Substitutions in a minibinder against a baculoviral IAP repeat-containing protein 5-like target

The surface covered by this binder runs along a long helix of baculoviral IAP repeat-containing protein 5-like from Cecidomyiini. It is a hydrophobic stripe bordered by charged side chains, with two aromatic residues from a loop alongside. The 66-residue binder lay against it using its second and third helices.

Target sequence: MPGVSENPNYYFSEKDRKASFKSWPFTERHECSITKMAEAGFYWCGTMQENDAAACFLCGKVLDGWESTDDPWSEHKKHSPQCAFVKFGRPEDDLTVGEQLDLLDLYVQKVFDKKLDEAMKVLTELGNKARNAIQTKLKSND

Starting binder sequence: RERRESRRGGSREEEVRRRRARISTKIMARYFEKFEEFVESGGSPEEVALLLELLAEIFKEALDFL

Predicted structure:
């Protein structure tokens, strides 16, 4: 698909998190509504078979088994008390510009450090496999 | 409680831009550190060239995000 969606693999913005919810089983009348889930840092990571899985954009905690009366902030804090977004405890629009930039710094470091680590791991594994294949071939010739 | 910032020798836009530039600089420094570790570990010239291409793509993605 040449036009990559602006609802990307990055869920730093509340708008993108809210847009991620495709088959969420709760309505806006419920405590764990899409709006309140996105405000509390969650994006949808479910499937049609398991449609109530959501993950935090920052700490990565995945929660499922939601009930209509669950408060997303309370569940987030309960299961991930050390999450930096939980420590702020307020939606994106209630944060100062400085607080939003602090979150951006943490988010970018985490996401792109992970991408770096994954790239390094792949290259190391390819190099090891190539060396092992050469060594095995040399032994079999003898 | 929202805080209103007055202008003190620079615009709010300029301060945001400086913070974003500092974030990208930290990513670049981290990537150079890992690149140096890979070269010191004995990565082949082909592996080093591929790593440079991957780092450039990841860094460009970070700049576009920021």
């Amino acid at each position: 698909m040449p036009g990559v969606s602006e609802n990307p693999n990055y869920y730093f913005s509340e708008k993108d998190r809210k847009a991620s919810f495709k088959s969420w089983p709760f309505t806006e009348r419920h405590e764990c509504s899409i709006t309140k889930m996105a405000e509390a840092g969650f994006y949808w990571c479910g499937t049609m078979q398991e449609n109530d899985a959501a993950a935090c954009f920052l700490c990565g905690k995945v929660l499922d088994g939601w009930e209509s009366t669950d408060d997303p902030w309370s569940e987030h804090k309960k299961h991930s008390p050390q999450c930096a977004f939980v420590k702020f405890g307020r939606p994106e629009d209630d944060l100062t510009v400085g607080e939003q930039l602090d979150l951006l710094d943490l988010y970018v470091q985490k996401v792109f450090d992970k991408k770096l680590d994954e790239a390094m791991k792949v290259l190391t594994e390819l190099g090891n496999k190539a060396r092992n294949a050469i060594q095995t071939k040399l032994k079999s010739n003898d | 409680r929202e805080r209103r910032e007055s202008r003190r020798g620079g615009s709010r836009e300029e301060e945001v831009r400086r913070r974003r530039a500092r974030i990208s600089t930290k990513i670049m420094a981290r990537y150079f550190e890992k690149f140096e570790e890979f070269v010191e570990s004995g990565g082949s010239p082909e592996e080093v060239a591929l790593l440079l291409e991957l780092l450039a793509e990841i860094f460009k993605e970070a700049l576009d995000f920021l």

All structures were predicted, and all effects on binding were computed from them rather than measured. Each candidate was made from the best design so far, called the parent, and compared with it. Substituted positions are always the binder's, and the residues they touch are the target's.

The first candidate changed L to R at position 55, where the leucine in helix 3 grazed target L116. It was predicted to bind far more loosely than the parent. No reliable complex emerged, perhaps because a long, charged side chain fits poorly beside the hydrophobic stripe.

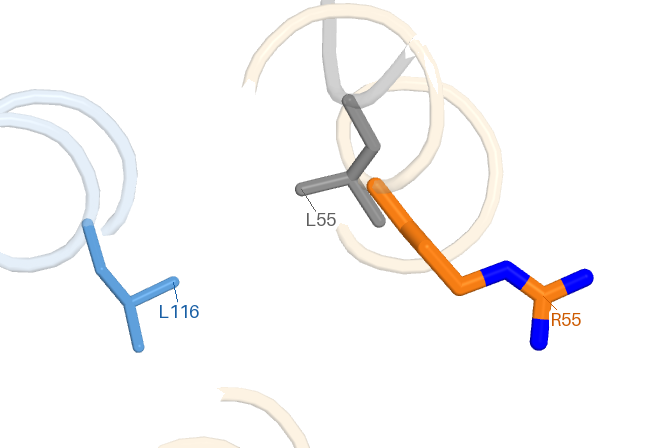
L to R at position 55 near target L116, with the old side chain gray, the new one orange and target residues blue. In every panel, a dashed line is a polar contact in that particular model; the description keeps to bonds found in a majority of the models.

Next came E to Q at position 47 and L to I at position 54. E47 had lightly touched target L123, G127 and R131, while L54 rested on A119 and L123. Predicted binding strength seemed lower than the parent's. Q47 hydrogen-bonded to the backbone of L123, and I54 kept the leucine's partners. Losing a negative charge near R131 or branching the side chain at 54 could have been responsible.

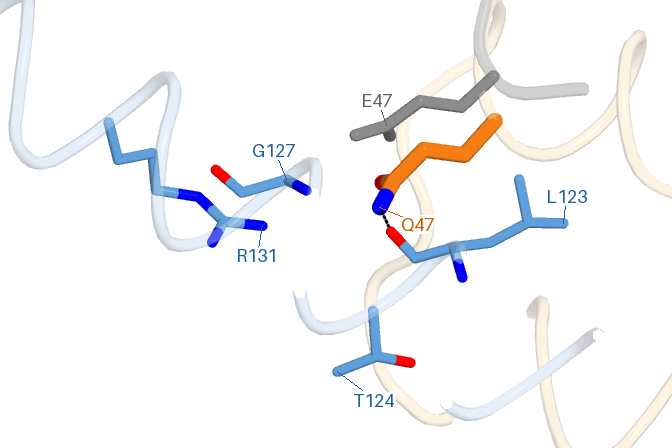
E to Q at position 47, with target L123, T124, G127 and R131.

F to Y at position 65 altered a ring nestled among target Y10, F12, L104, Y107 and V108. This was predicted to reduce affinity sharply, and the binder found no dependable placement. The pocket probably had no room or hydrogen-bonding partner for the added hydroxyl.

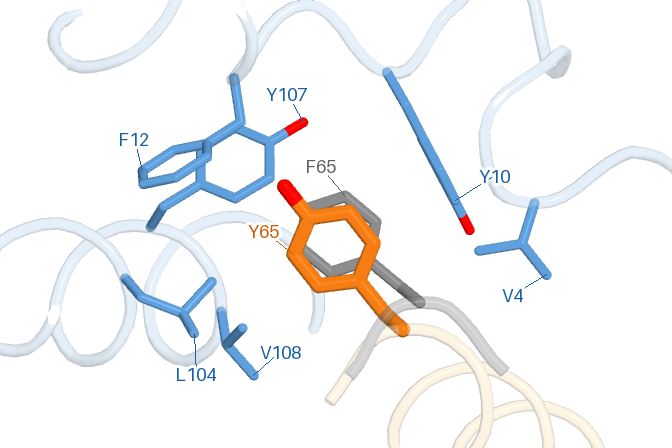
F to Y at position 65, with target Y10, F12, L104, Y107 and V108.

E to R at position 33 was paired with I to L at position 58. E33 had no steady contact, and I58 lay against target F112 and K115. The result was a tighter predicted binder and became the parent. R33 also made no lasting contact, while L58 packed against K115 and L116. Leucine's shape may have suited the stripe better, although the charge reversal could also have helped.

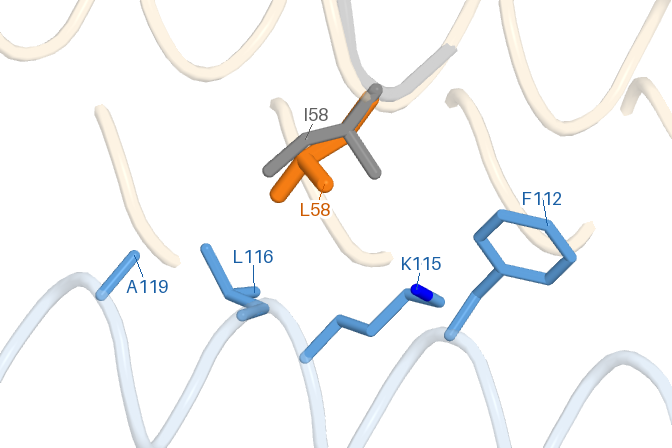
I to L at position 58, with target F112, K115, L116 and A119.

With L to Q at position 51, the residue replaced had sat on target M120 and L123. Modelled binding appeared much weaker than the parent's, and the arrangement of the complex was uncertain. A polar amide is probably costly to bury against these greasy side chains.

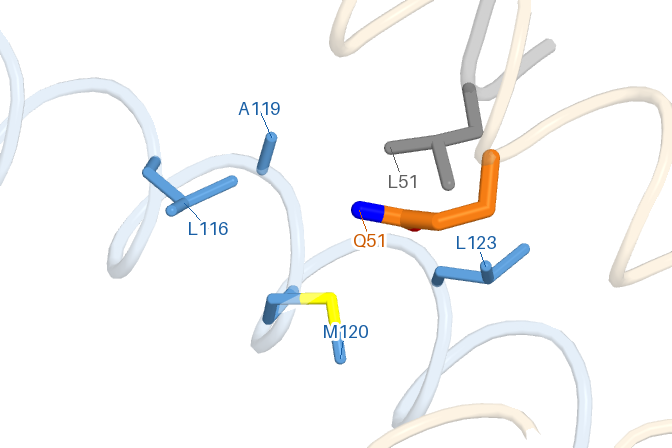
L to Q at position 51, with target L116, A119, M120 and L123.

I to V at position 27 shortened a helix 2 residue that packed against target V108. It was predicted to enhance affinity and was carried forward. V27 only brushed V108, Q109 and F112, but the backbone of binder I23 gained a hydrogen bond to Q109, and binder Y31 settled on F112. Although binder L58 lost its contact with L116, the smaller residue may have let helix 2 seat better.

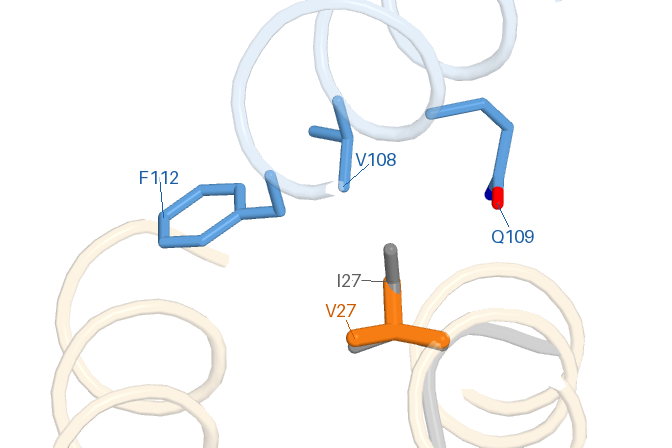
I to V at position 27, with target V108, Q109 and F112.

Another candidate combined K to M at position 26 with F to A at position 38. K26 had formed a salt bridge with target D105 and touched Q109, while F38 covered M120 and L123. The computed outcome was a much looser binder with no trustworthy pose. Removing either the charge pair or the large hydrophobic ring could explain it.

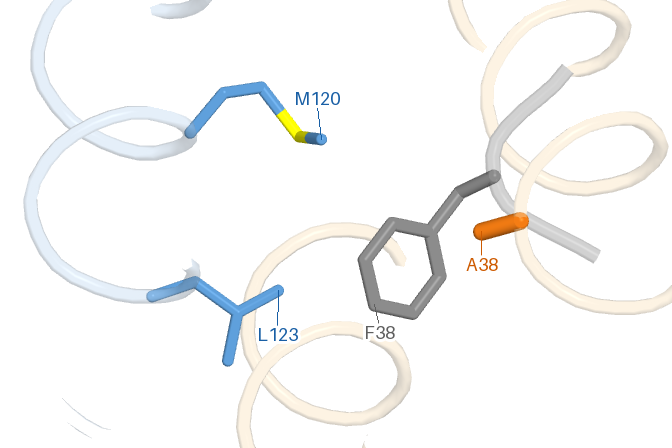
F to A at position 38, overlaid on the parent's pose, with target M120 and L123.

Y to I at position 31 was then tried with L to Q at position 51. Y31 had hydrogen-bonded to the backbone of target F112 and packed against F112 and L116, and L51 lay on M120 and L123. Expected binding fell far below the parent's, with no convincing complex. Q51 alone had already done as much, so little could be learned about I31.

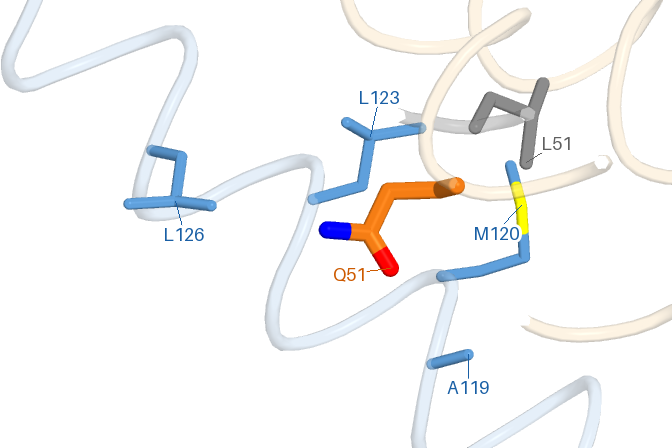
L to Q at position 51, with target A119, M120, L123 and L126.

K to D at position 34 accompanied L to H at position 66. K34 had leaned on target L116 and M120, and L66, at the chain's end, on L104 and V108. The pair was predicted to reduce affinity greatly and gave no reliable structure. Aspartate may have been repelled by target D117, or histidine may have been too polar for its neighbors.

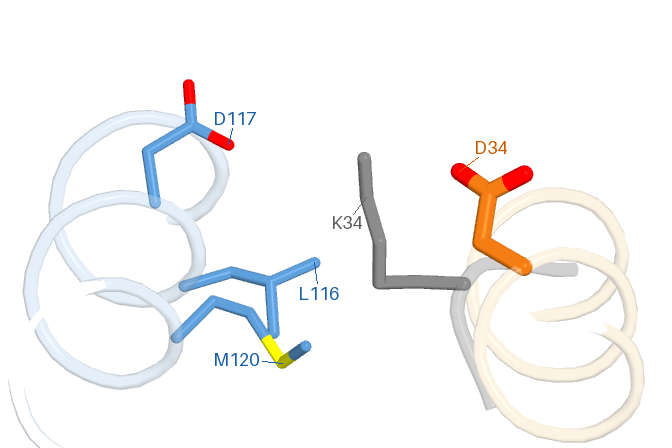
K to D at position 34, overlaid on the parent's pose, with target L116, D117 and M120.

V to I at position 16 enlarged a residue touching target L101. The candidate was predicted to bind about as tightly as the parent, which was retained. I16 met P2 and V97 instead, and binder F65 picked up V4. Exchanging hydrophobic partners at this edge apparently made little difference.

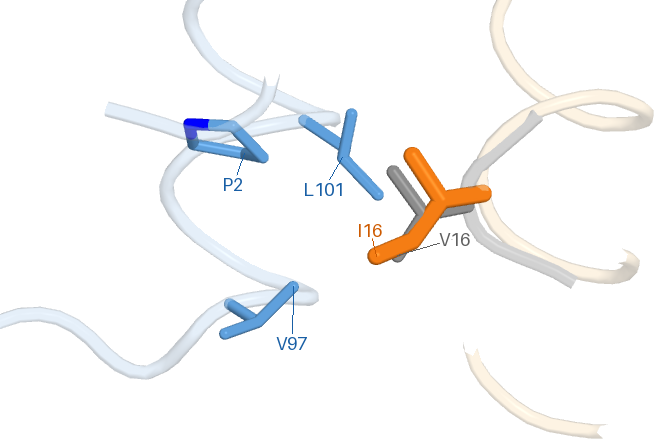
V to I at position 16, with target P2, V97 and L101.

T to A at position 25 came with R to N at position 30. T25 had no steady partner, whereas R30 formed a salt bridge with target D113. Predicted binding seemed stronger, and this candidate became the parent. A25 stayed out of contact, N30 hydrogen-bonded to D113, and binder K34 gained salt bridges to D113 and D117. Target L123 gained contact with binder L54 and lost it with F38. The shorter asparagine may have made room for the lysine, though alanine could also have steadied the helix.

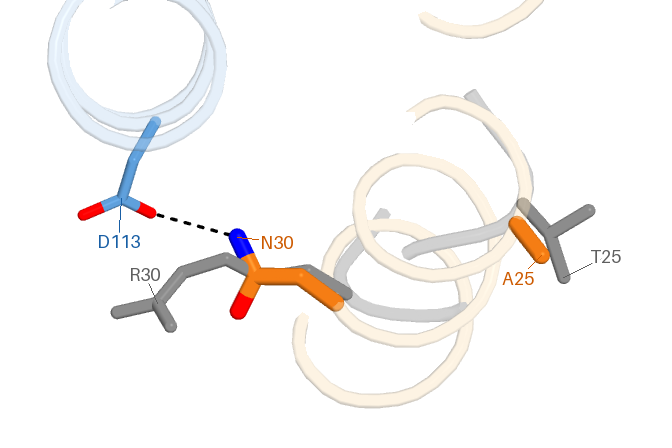
R to N at position 30 and T to A at position 25, with target D113.

E to A at position 5 was combined with Y to H at position 31. E5, in helix 1, had no regular contact, while Y31 held target F112 and L116. This was predicted to reduce affinity severely, leaving the pose unresolved. The smaller, more polar ring may have covered those residues poorly, but the two effects could not be separated.

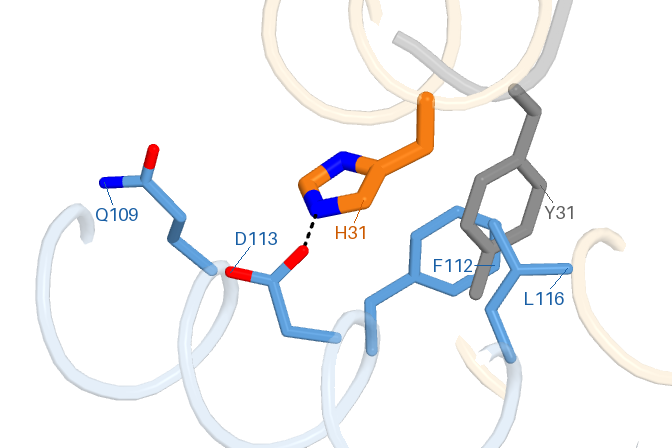
Y to H at position 31, with target Q109, F112, D113 and L116.

Next were E to A at position 47 and A to R at position 62. In this parent E47 formed a salt bridge with target R131, and A62 sat against F112. The result was a far looser predicted binder with no credible placement. The lost charge pair or crowding by arginine could each have contributed.

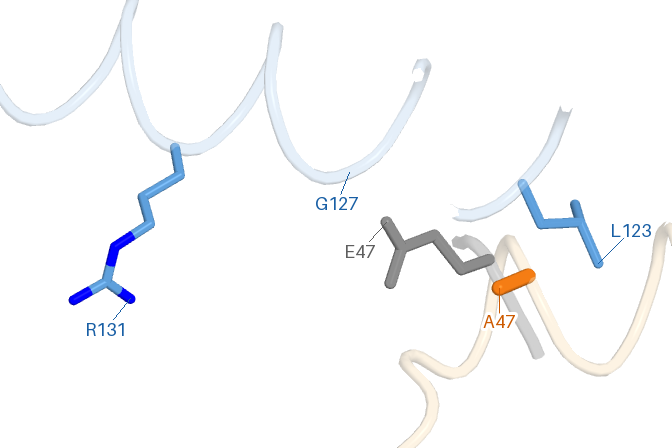
E to A at position 47, with target L123, G127 and R131.

R to L at position 19 was joined by K to Y at position 34. R19 had paired with target D102 and touched L101, while K34 bridged D113 and D117 and lay over L116 and M120. Computed binding looked much weaker, and no dependable complex formed. Both substitutions removed positive charges facing aspartates, a plausible cost that neither isolated.

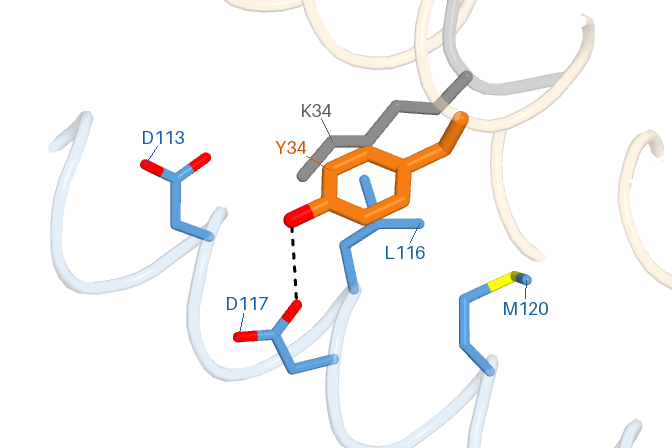
K to Y at position 34, with target D113, L116, D117 and M120.

Y to L at position 31 was tested with L to F at position 50. Y31 had its hydrogen bond and packing at target F112 and L116, and L50 touched L123. The pair was predicted to reduce affinity. Both new residues kept the packing partners, but L31 could not make the hydrogen bond. Binder V27 packed more firmly, while binder I23 lost L104 and its bond to Q109, and binder K34 lost L116. Helix 2 may have shifted in response to either substitution.

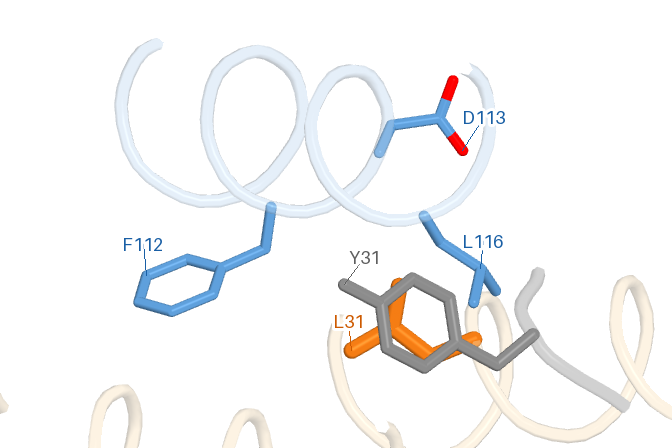
Y to L at position 31, with target F112, D113 and L116.

Y to H at position 31 was also evaluated alone, replacing the tyrosine that held target F112 and L116. It gave a looser predicted binder than the parent. H31 kept both the hydrogen bond and the packing partners, so the contacts did not explain the loss, though tyrosine's larger ring may fit better. The steeper drop seen earlier suggested that alanine at position 5 had added a cost.

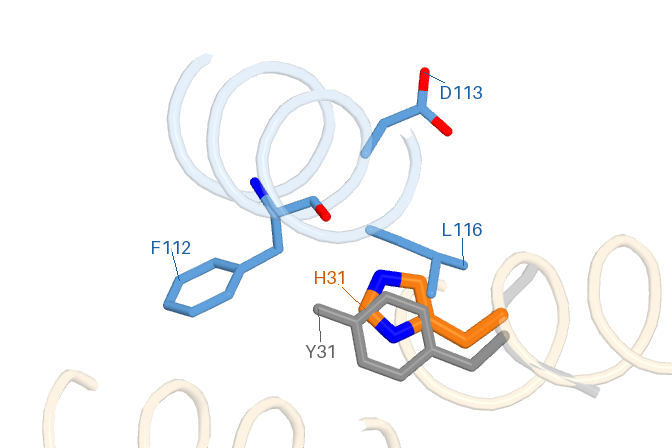
Y to H at position 31, with target F112, D113 and L116.

The best design overall carried T to A at position 25, I to V at 27, R to N at 30, E to R at 33 and I to L at 58. It had a confidently modelled interface and was predicted to bind far more tightly than the starting design.

Final binder sequence: RERRESRRGGSREEEVRRRRARISAKVMANYFRKFEEFVESGGSPEEVALLLELLAELFKEALDFL

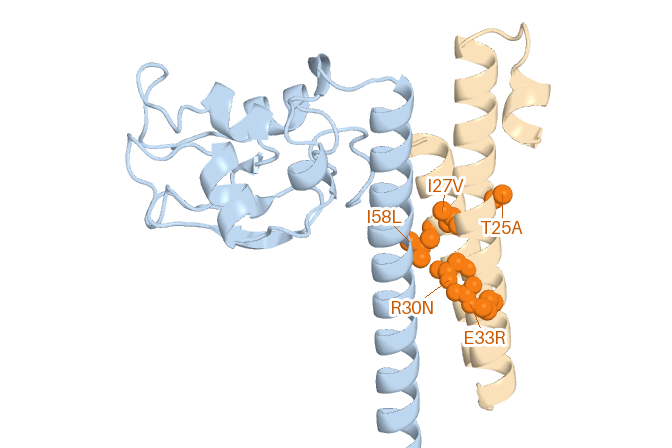
The final complex, with the target pale blue, the binder pale orange and side chains that differ from the start as orange spheres.

For this target, the predictions favor a hydrophobic binder face with F65 in the pocket beside target Y10 and F12, leucines at 51, 55 and 58 along the stripe, and a compact valine at 27. They favor tyrosine at 31, packing on target F112 and hydrogen-bonding to its backbone. With less certainty, since these positions changed only in pairs, they favor F38, a small residue at 62, asparagine at 30, positive side chains at 19, 26 and 34 facing the target's aspartates, and glutamate at 47 facing R131. They argue against polar or charged residues at 51 and 55, a hydroxyl on the ring at 65, and a smaller ring at 31.